# Mutations in a minibinder against a Streptomyces pyridoxamine 5'-phosphate oxidase family protein

The target was a pyridoxamine 5'-phosphate oxidase family protein from Streptomyces.

Target sequence: MPLTADTRHALDLLADADHGQVAASVRALPFLATARHAVVADRLLLRLCGHQRACAGQVVAYGTGAADRWSVQVVGVCETAEPTAEERALFPGEAPADPVYLWVTPEYATVHTEND

Starting binder: MNRFVRRLSKFSSRRISKSFMLMLYVVFFVDYRLKPDISPEEFEEGARYFQEEFGISKEEMDRIKEEVLRRFR

Folding the sequences together gives this model.
């Protein structure tokens, strides 16, 4: 199933970055966390610290951007991930002591450029 | 003041960017739409808080709601 042009564009921009912010509303309570990410095919693989496990089973928003150039947000369903060794290797540097991995399957995305 | 708004007020003191608050509004509406734990009145109170405190316009909110309704059934 092909992605929309907007979603593909957003994932391409996210592939040029390695971290961003996760937002969720869990039982009407806001959740915000910083995460690392990798783009894997048509999905995002997120890595969070273990104390930030609240997102699984929720629709989340994930975003990053250079405030002077662009911002991107992807909205999608979040699920617990068990990444392969190859997928874990997509994250530069050392993993935190108790990492949590999540898939985000995009439903839609928005991209804003500073010159728009 | 409902639970969601009380929690959001803690983020005001943290100087969170508008784009980050837009992300929170998206998921606030999605959560309300799919698994409502709050009343419509409480949802509208939350929406007014996003508008008044974080500068998210009604036009922006309406655009987000339309996108969510189109994409999530």
């Amino acid at each position: 199933m092909p992605l929309t042009a907007d979603t593909r564009h957003a994932l391409d921009l996210l592939a040029d970055a390695d971290h961003g912010q996760v937002a969720a509303s869990v039982r009407a309570l806001p959740f915000l966390a910083t995460a690392r990410h990798a783009v894997v095919a048509d999905r995002l693989l997120l890595r969070l610290c273990g104390h930030q496990r609240a997102c699984a089973g929720q629709v989340v928003a994930y975003g990053t951007g250079a405030a002077d150039r662009w911002s991107v947000q992807v909205v999608g369903v979040c699920e617990t991930a068990e990444p392969t060794a190859e997928e874990r290797a997509l994250f530069p540097g050392e993993a935190p002591a108790d990492p949590v991995y999540l898939w985000v399957t995009p439903e839609y995305a928005t991209v804003h450029t500073e010159n728009d | 003041m409902n639970r969601f708004v009380r929690r959001l007020s803690k983020f005001s003191s943290r100087r969170i960017s508008k784009s980050f608050m837009l992300m929170l509004y998206v998921v606030f509406f999605v959560d309300y739409r799919l698994k409502p734990d709050i009343s419509p009145e409480e949802f509208e109170e939350g929406a007014r808080y996003f508008q008044e405190e974080f500068g998210i316009s009604k036009e922006e909110m309406d655009r987000i709601k339309e996108e969510v309704l189109r994409r999530f059934r």

All structures and effects on binding were computed predictions, not measurements.

Design 1. The binder with E67R was predicted to be comparable to the starting sequence, which remained the working design. In binder helix 4, glutamate and arginine both lay against target Y108, suggesting that this contact depended little on charge.

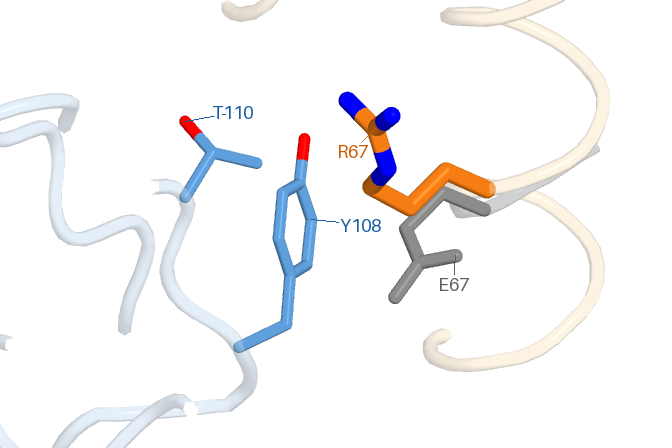
E67R near target Y108 and T110, with the old side chain in gray, the new one in orange and target residues in blue. Only one of the repeated predictions is pictured each time, with dashes for its possible hydrogen bonds; the text counts only contacts that most of the models share.

Design 2. By the model's reckoning, the F11L/D31S variant was a weaker binder than the working design. F11, in binder helix 1, had rested on target P30 and L32, while D31, in helix 2, had hydrogen-bonded to target S25 and the A28 backbone. The variant could not be placed reliably, and the effects of the two smaller side chains could not be separated.

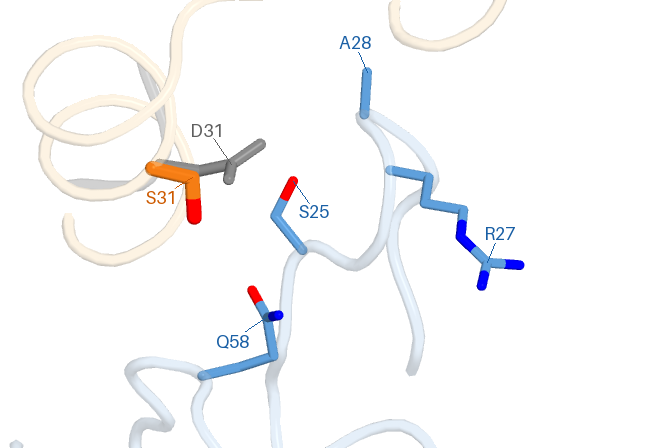
D31S with target S25, R27, A28 and Q58.

Design 3. Together, M23G and R71S made predicted binding worse. In binder helix 2, M23 had covered target strand residues Q21, A23, A61, Y62, G63 and Q73, whereas glycine only grazed A61 and Q73. In helix 4, serine gave up arginine's contact with target Y108 and its hydrogen bond to the E107 backbone. Either loss could have outweighed the contacts gained elsewhere.

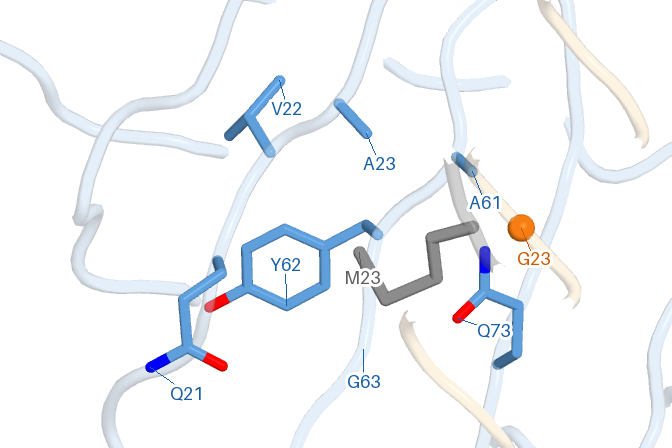
M23G among target Q21, A23, A61, Y62, G63 and Q73.

Design 4. Relative to the working design, F11Q was expected to bind far worse. No dependable model of the complex emerged. The binder's phenyl ring had met the nonpolar side chains of target P30 and L32, and a polar amide was probably a poor substitute on that surface.

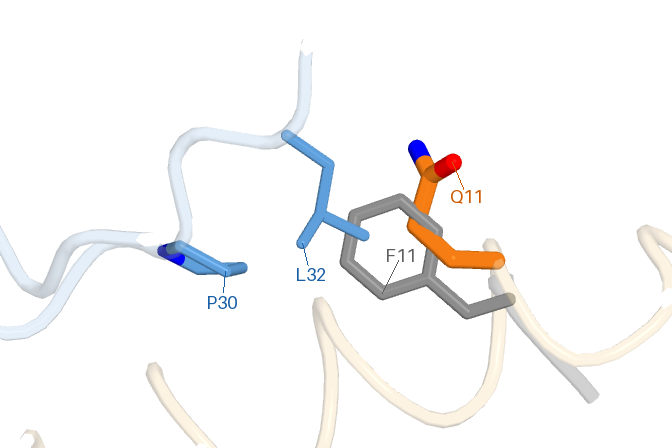
F11Q beside target P30 and L32.

Design 5. The binder with S19Q and V26T, both in helix 2, was a stronger predicted hit and became the working design. S19 had formed a backbone hydrogen bond with target Q73, whereas Q19 only brushed target S71. V26 had packed against target V75, whereas the more polar T26 lightly touched V75 and Y108. Binder F20 gained contact with target V22 and A23, but binder R71 lost its bond to the target E107 backbone. These contacts did not readily explain the gain.

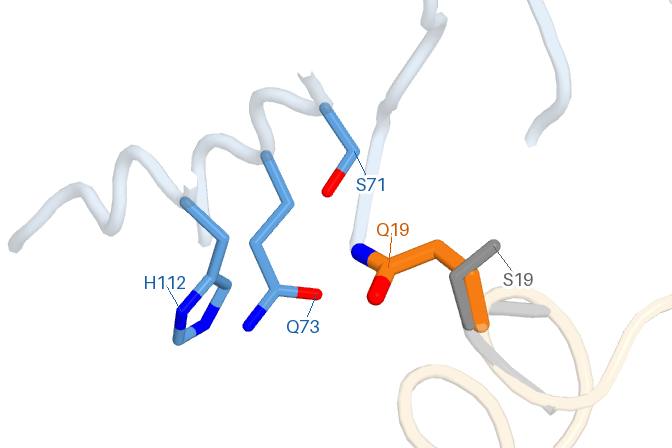
S19Q near target S71, Q73 and H112.

Design 6. The model rated the M23A/D31S variant a far weaker binder than the working design. It found no reliable placement. The mutations shortened both the methionine that lay across the target strands and the aspartate that bonded to target S25 and A28, plausibly loosening helix 2 at two points.

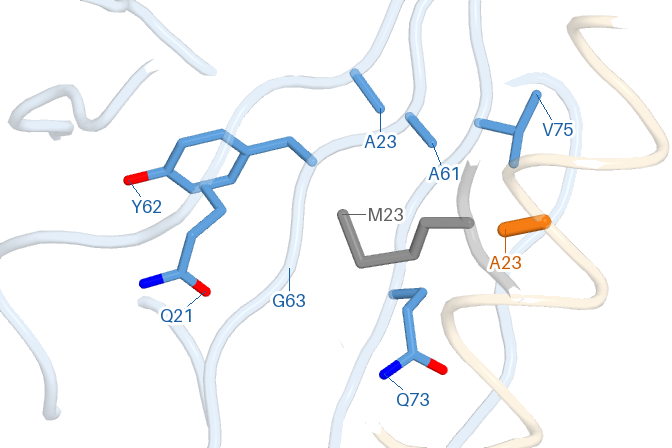
M23A with target Q21, A23, A61, Y62, G63, Q73 and V75.

Design 7. E67R, now combined with S19Q and V26T, left predicted binding about the same and was not kept. Arginine retained the contact with target Y108 and touched T110, to which glutamate had hydrogen-bonded. Binder R71 regained its bond to the target E107 backbone, while binder F20 lost its added contacts. Either charge again seemed acceptable.

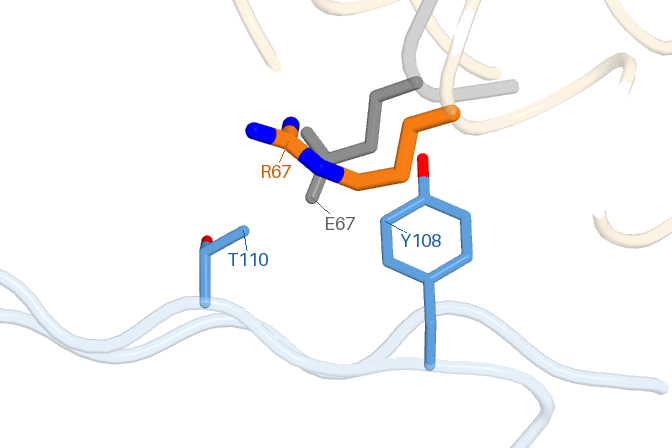
E67R alongside target Y108 and T110.

Design 8. Compared with the working design, Q19S with M23A was expected to bind worse. Serine restored the backbone hydrogen bond with target Q73, and binder R71 again bonded to target E107. Alanine, however, scarcely reached target A61 and Q73. The recovered bonds apparently did not make up for the missing methionine.

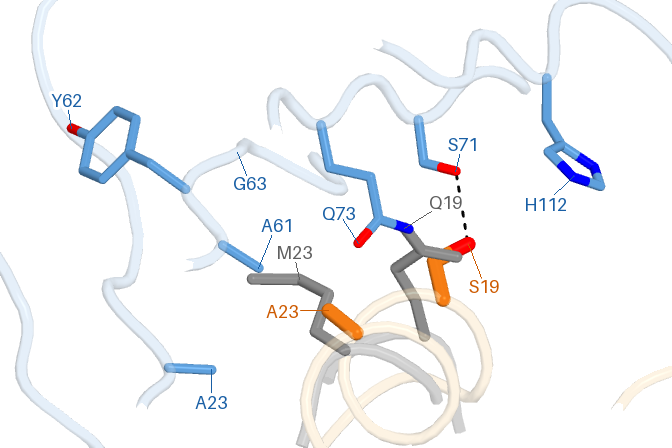
M23A and Q19S with target A23, A61, Y62, G63, S71 and Q73.

Design 9. The binder with V30A and D31E, both in helix 2, was a stronger hit in the predictions and became the working design. A30 kept valine's contact with target V59. E31 preserved the hydrogen bonds to target S25 and the A28 backbone, added one to the R27 backbone, and lay along target V26 and R27. Its extra methylene may have brought the carboxylate closer to the backbone amides of this loop, although neither mutation was tested alone.

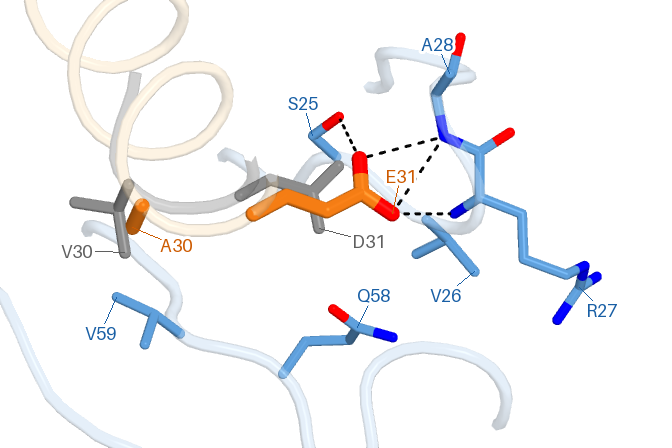
D31E and V30A with target S25, V26, R27, A28 and V59.

Design 10. As modelled, the F11V/E31R variant was a far weaker binder than the working design. Its position on the target was uncertain. Arginine could not accept hydrogen bonds from the target R27 and A28 backbone as glutamate presumably had, and valine offered less surface than phenylalanine to target P30. Both may have contributed.

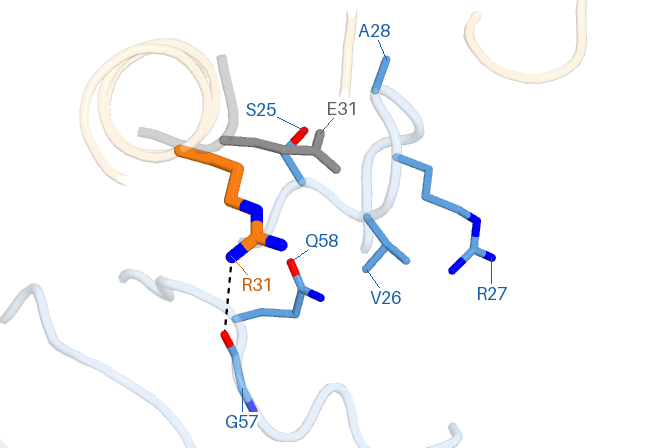
E31R near target S25, V26, R27 and A28.

Design 11. F20L and A30Q, in binder helix 2, lowered predicted binding. Leucine kept the contacts with target Q21 and L32, and glutamine still met target V59. Nearby, binder V27 lost contact with target A23 and S25, and binder E31 with target V26. The helix may have seated less closely, through either mutation.

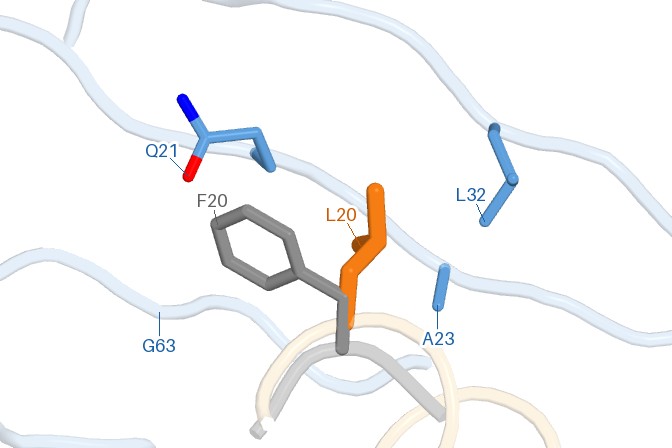
F20L with target Q21, A23, L32 and G63.

Design 12. Relative to the working design, M23A alone was predicted to bind worse. Methionine's broad contact with the target strands shrank to glancing touches on A61, W70 and Q73. This isolated the cost of the mutation and suggested that the surface needed a side chain long enough to spread across it.

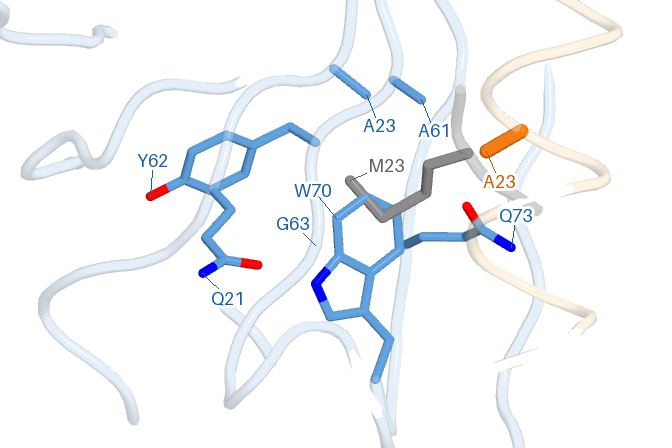
M23A among target Q21, A23, A61, Y62, G63, W70 and Q73.

Design 13. The binder with I16W and V27T was a far weaker predicted hit than the working design. No trustworthy binding arrangement was found. I16, in a binder loop, had touched target L32, and V27, in helix 2, had sat against target A23, A24, S25, V60 and A61. A hydroxyl on that largely nonpolar patch could have been costly, as could the bulk of tryptophan.

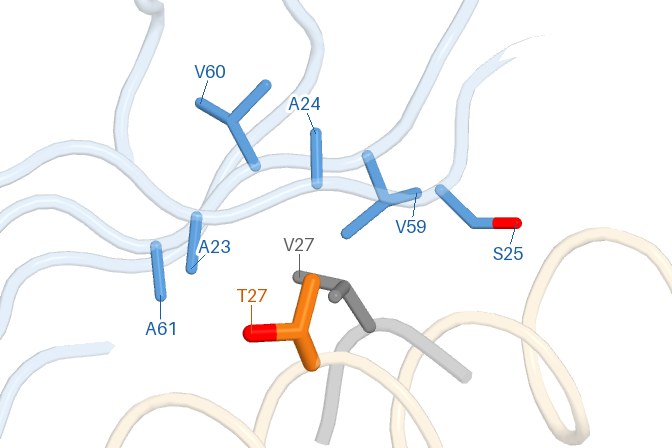
V27T with target A23, A24, S25, V59, V60 and A61.

Design 14. By the model's estimate, the M23A/K35G variant was a weaker binder than the working design. Alanine again only skimmed target A61 and Q73, and glycine in the binder loop removed lysine's hydrogen bond to the target G57 backbone. Because M23A was unfavorable alone, the effect of K35G remained unclear.

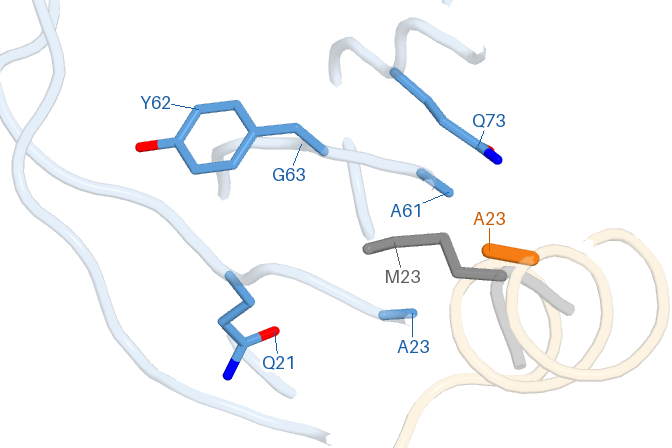
M23A facing target Q21, A23, A61, Y62, G63 and Q73.

Design 15. R3P and F11V, in binder helix 1, made computed binding far worse. R3 had hydrogen-bonded to the target R27 backbone and leaned on L29, whereas proline made only marginal contact with A28 and L29. V11 lost the hold that F11 had on target P30. Helix 1 was probably weakened at both sites, despite a new backbone hydrogen bond between binder F4 and target A28.

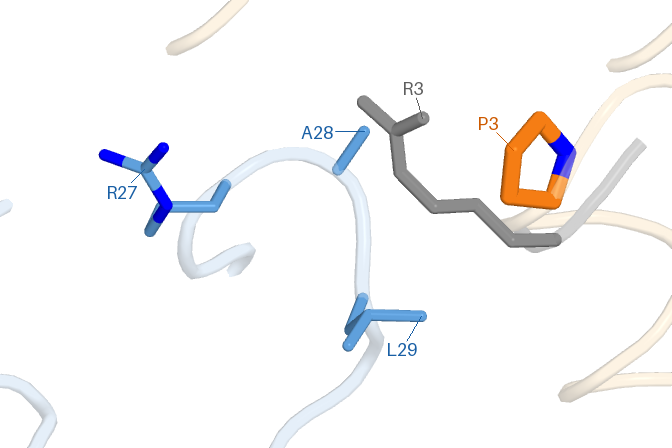
R3P beside target R27, A28 and L29.

Design 16. Against the working design, R3A was expected to bind worse. Alanine lost the hydrogen bond to the target R27 backbone and hardly reached L29. No other contacts changed, which pointed to arginine's length and hydrogen-bond donors as the useful features.

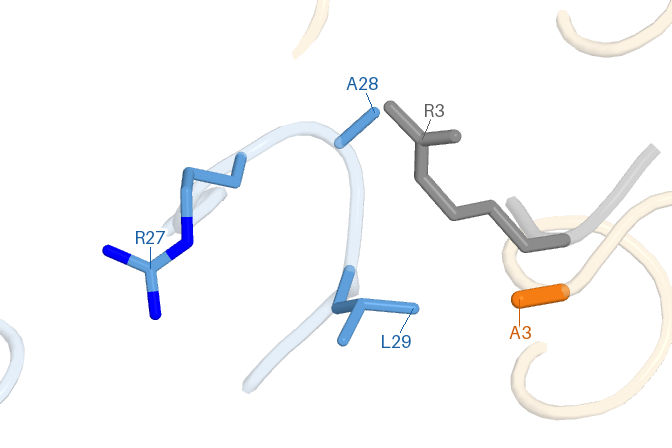
R3A beside target R27, A28 and L29.

Design 17. The binder with F4L was a weaker predicted hit than the working design. In helix 1, phenylalanine had spanned target A28, L29 and P30, but leucine met only P30. The broad ring seemed better suited to covering this stretch.

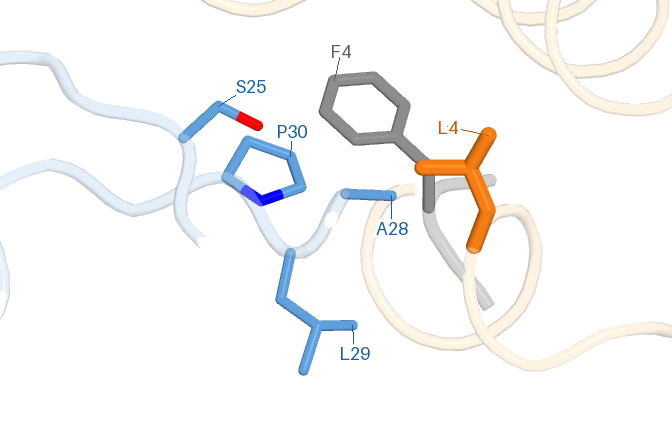
F4L with target S25, A28, L29 and P30.

Design 18. By the model's reckoning, the F20Q variant was a stronger binder, and it became the working design. In helix 2, glutamine kept phenylalanine's contact with target L32 but not with Q21. Binder L8 gained contact with target P30, while binder I16 lost target L32. An aromatic ring was evidently unnecessary here, but the contacts gave no clear reason for the improvement.

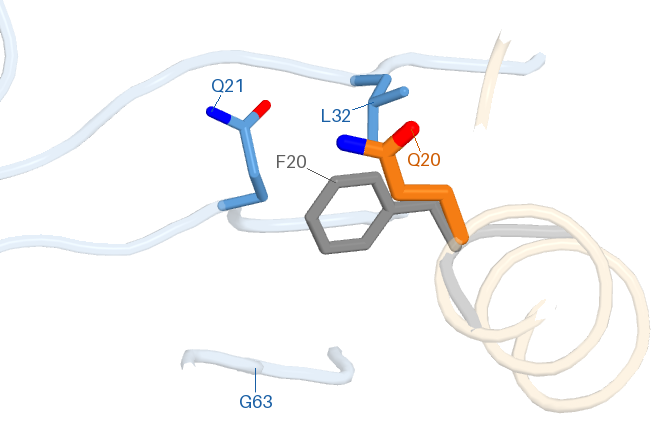
F20Q near target Q21, L32 and G63.

Design 19. F28Y with R63E made predicted binding far worse. In binder helix 2, F28 had only grazed target S25, and tyrosine made no lasting contact. Position 63, in helix 4, had none before or after. Some contacts formed elsewhere, but binder R3 lost target R27 and L29, and binder F4 lost target A28. An indirect effect on helix 1 was possible, though contacts at the mutated sites did not explain the drop.

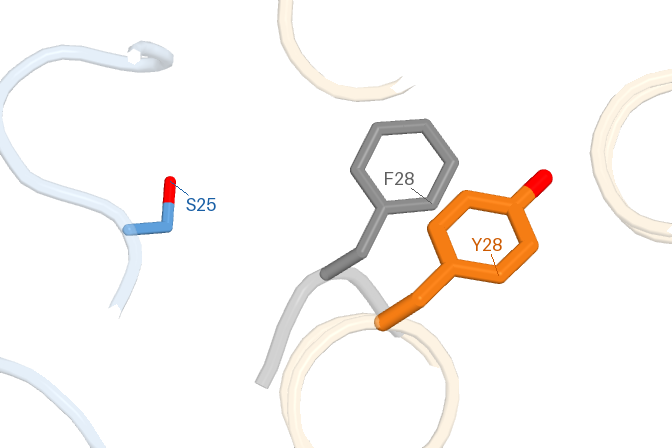
F28Y next to target S25.

The best binder overall was design 18, which carried S19Q, F20Q, V26T, V30A and D31E. It was predicted to bind far better than the starting sequence, and its interface was modelled with confidence.

Final binder: MNRFVRRLSKFSSRRISKQQMLMLYTVFFAEYRLKPDISPEEFEEGARYFQEEFGISKEEMDRIKEEVLRRFR

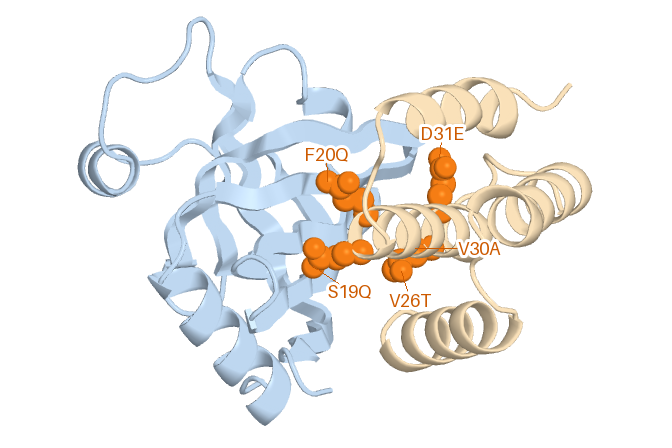
The final complex, with the target in pale blue, the binder in pale orange and side chains that differ from the start as orange spheres.

The predictions favored a binder with helix 2 laid across the target strands. They preferred a long nonpolar side chain at binder position 23, where methionine covered target Q21, A23 and A61 to G63. Paired mutations also supported, less directly, valine at binder position 27, a small residue at 30 against target V59, and glutamate at 31 to bond with target S25 and the R27 and A28 backbone. Glutamine was preferred to phenylalanine at binder position 20, while Q19 and T26 were supported only as a pair.

In binder helix 1, the predictions favored phenylalanine at positions 4 and 11 around target P30, and arginine at 3 to reach the target R27 backbone. Binder position 67, beside target Y108, accepted either charge. The changes to avoid for predicted binding were shortening binder R3 or M23 and removing the ring of F4 or F11. On the weaker evidence of paired mutations, so were a polar residue at 27, serine or arginine at 31, and F28Y combined with R63E.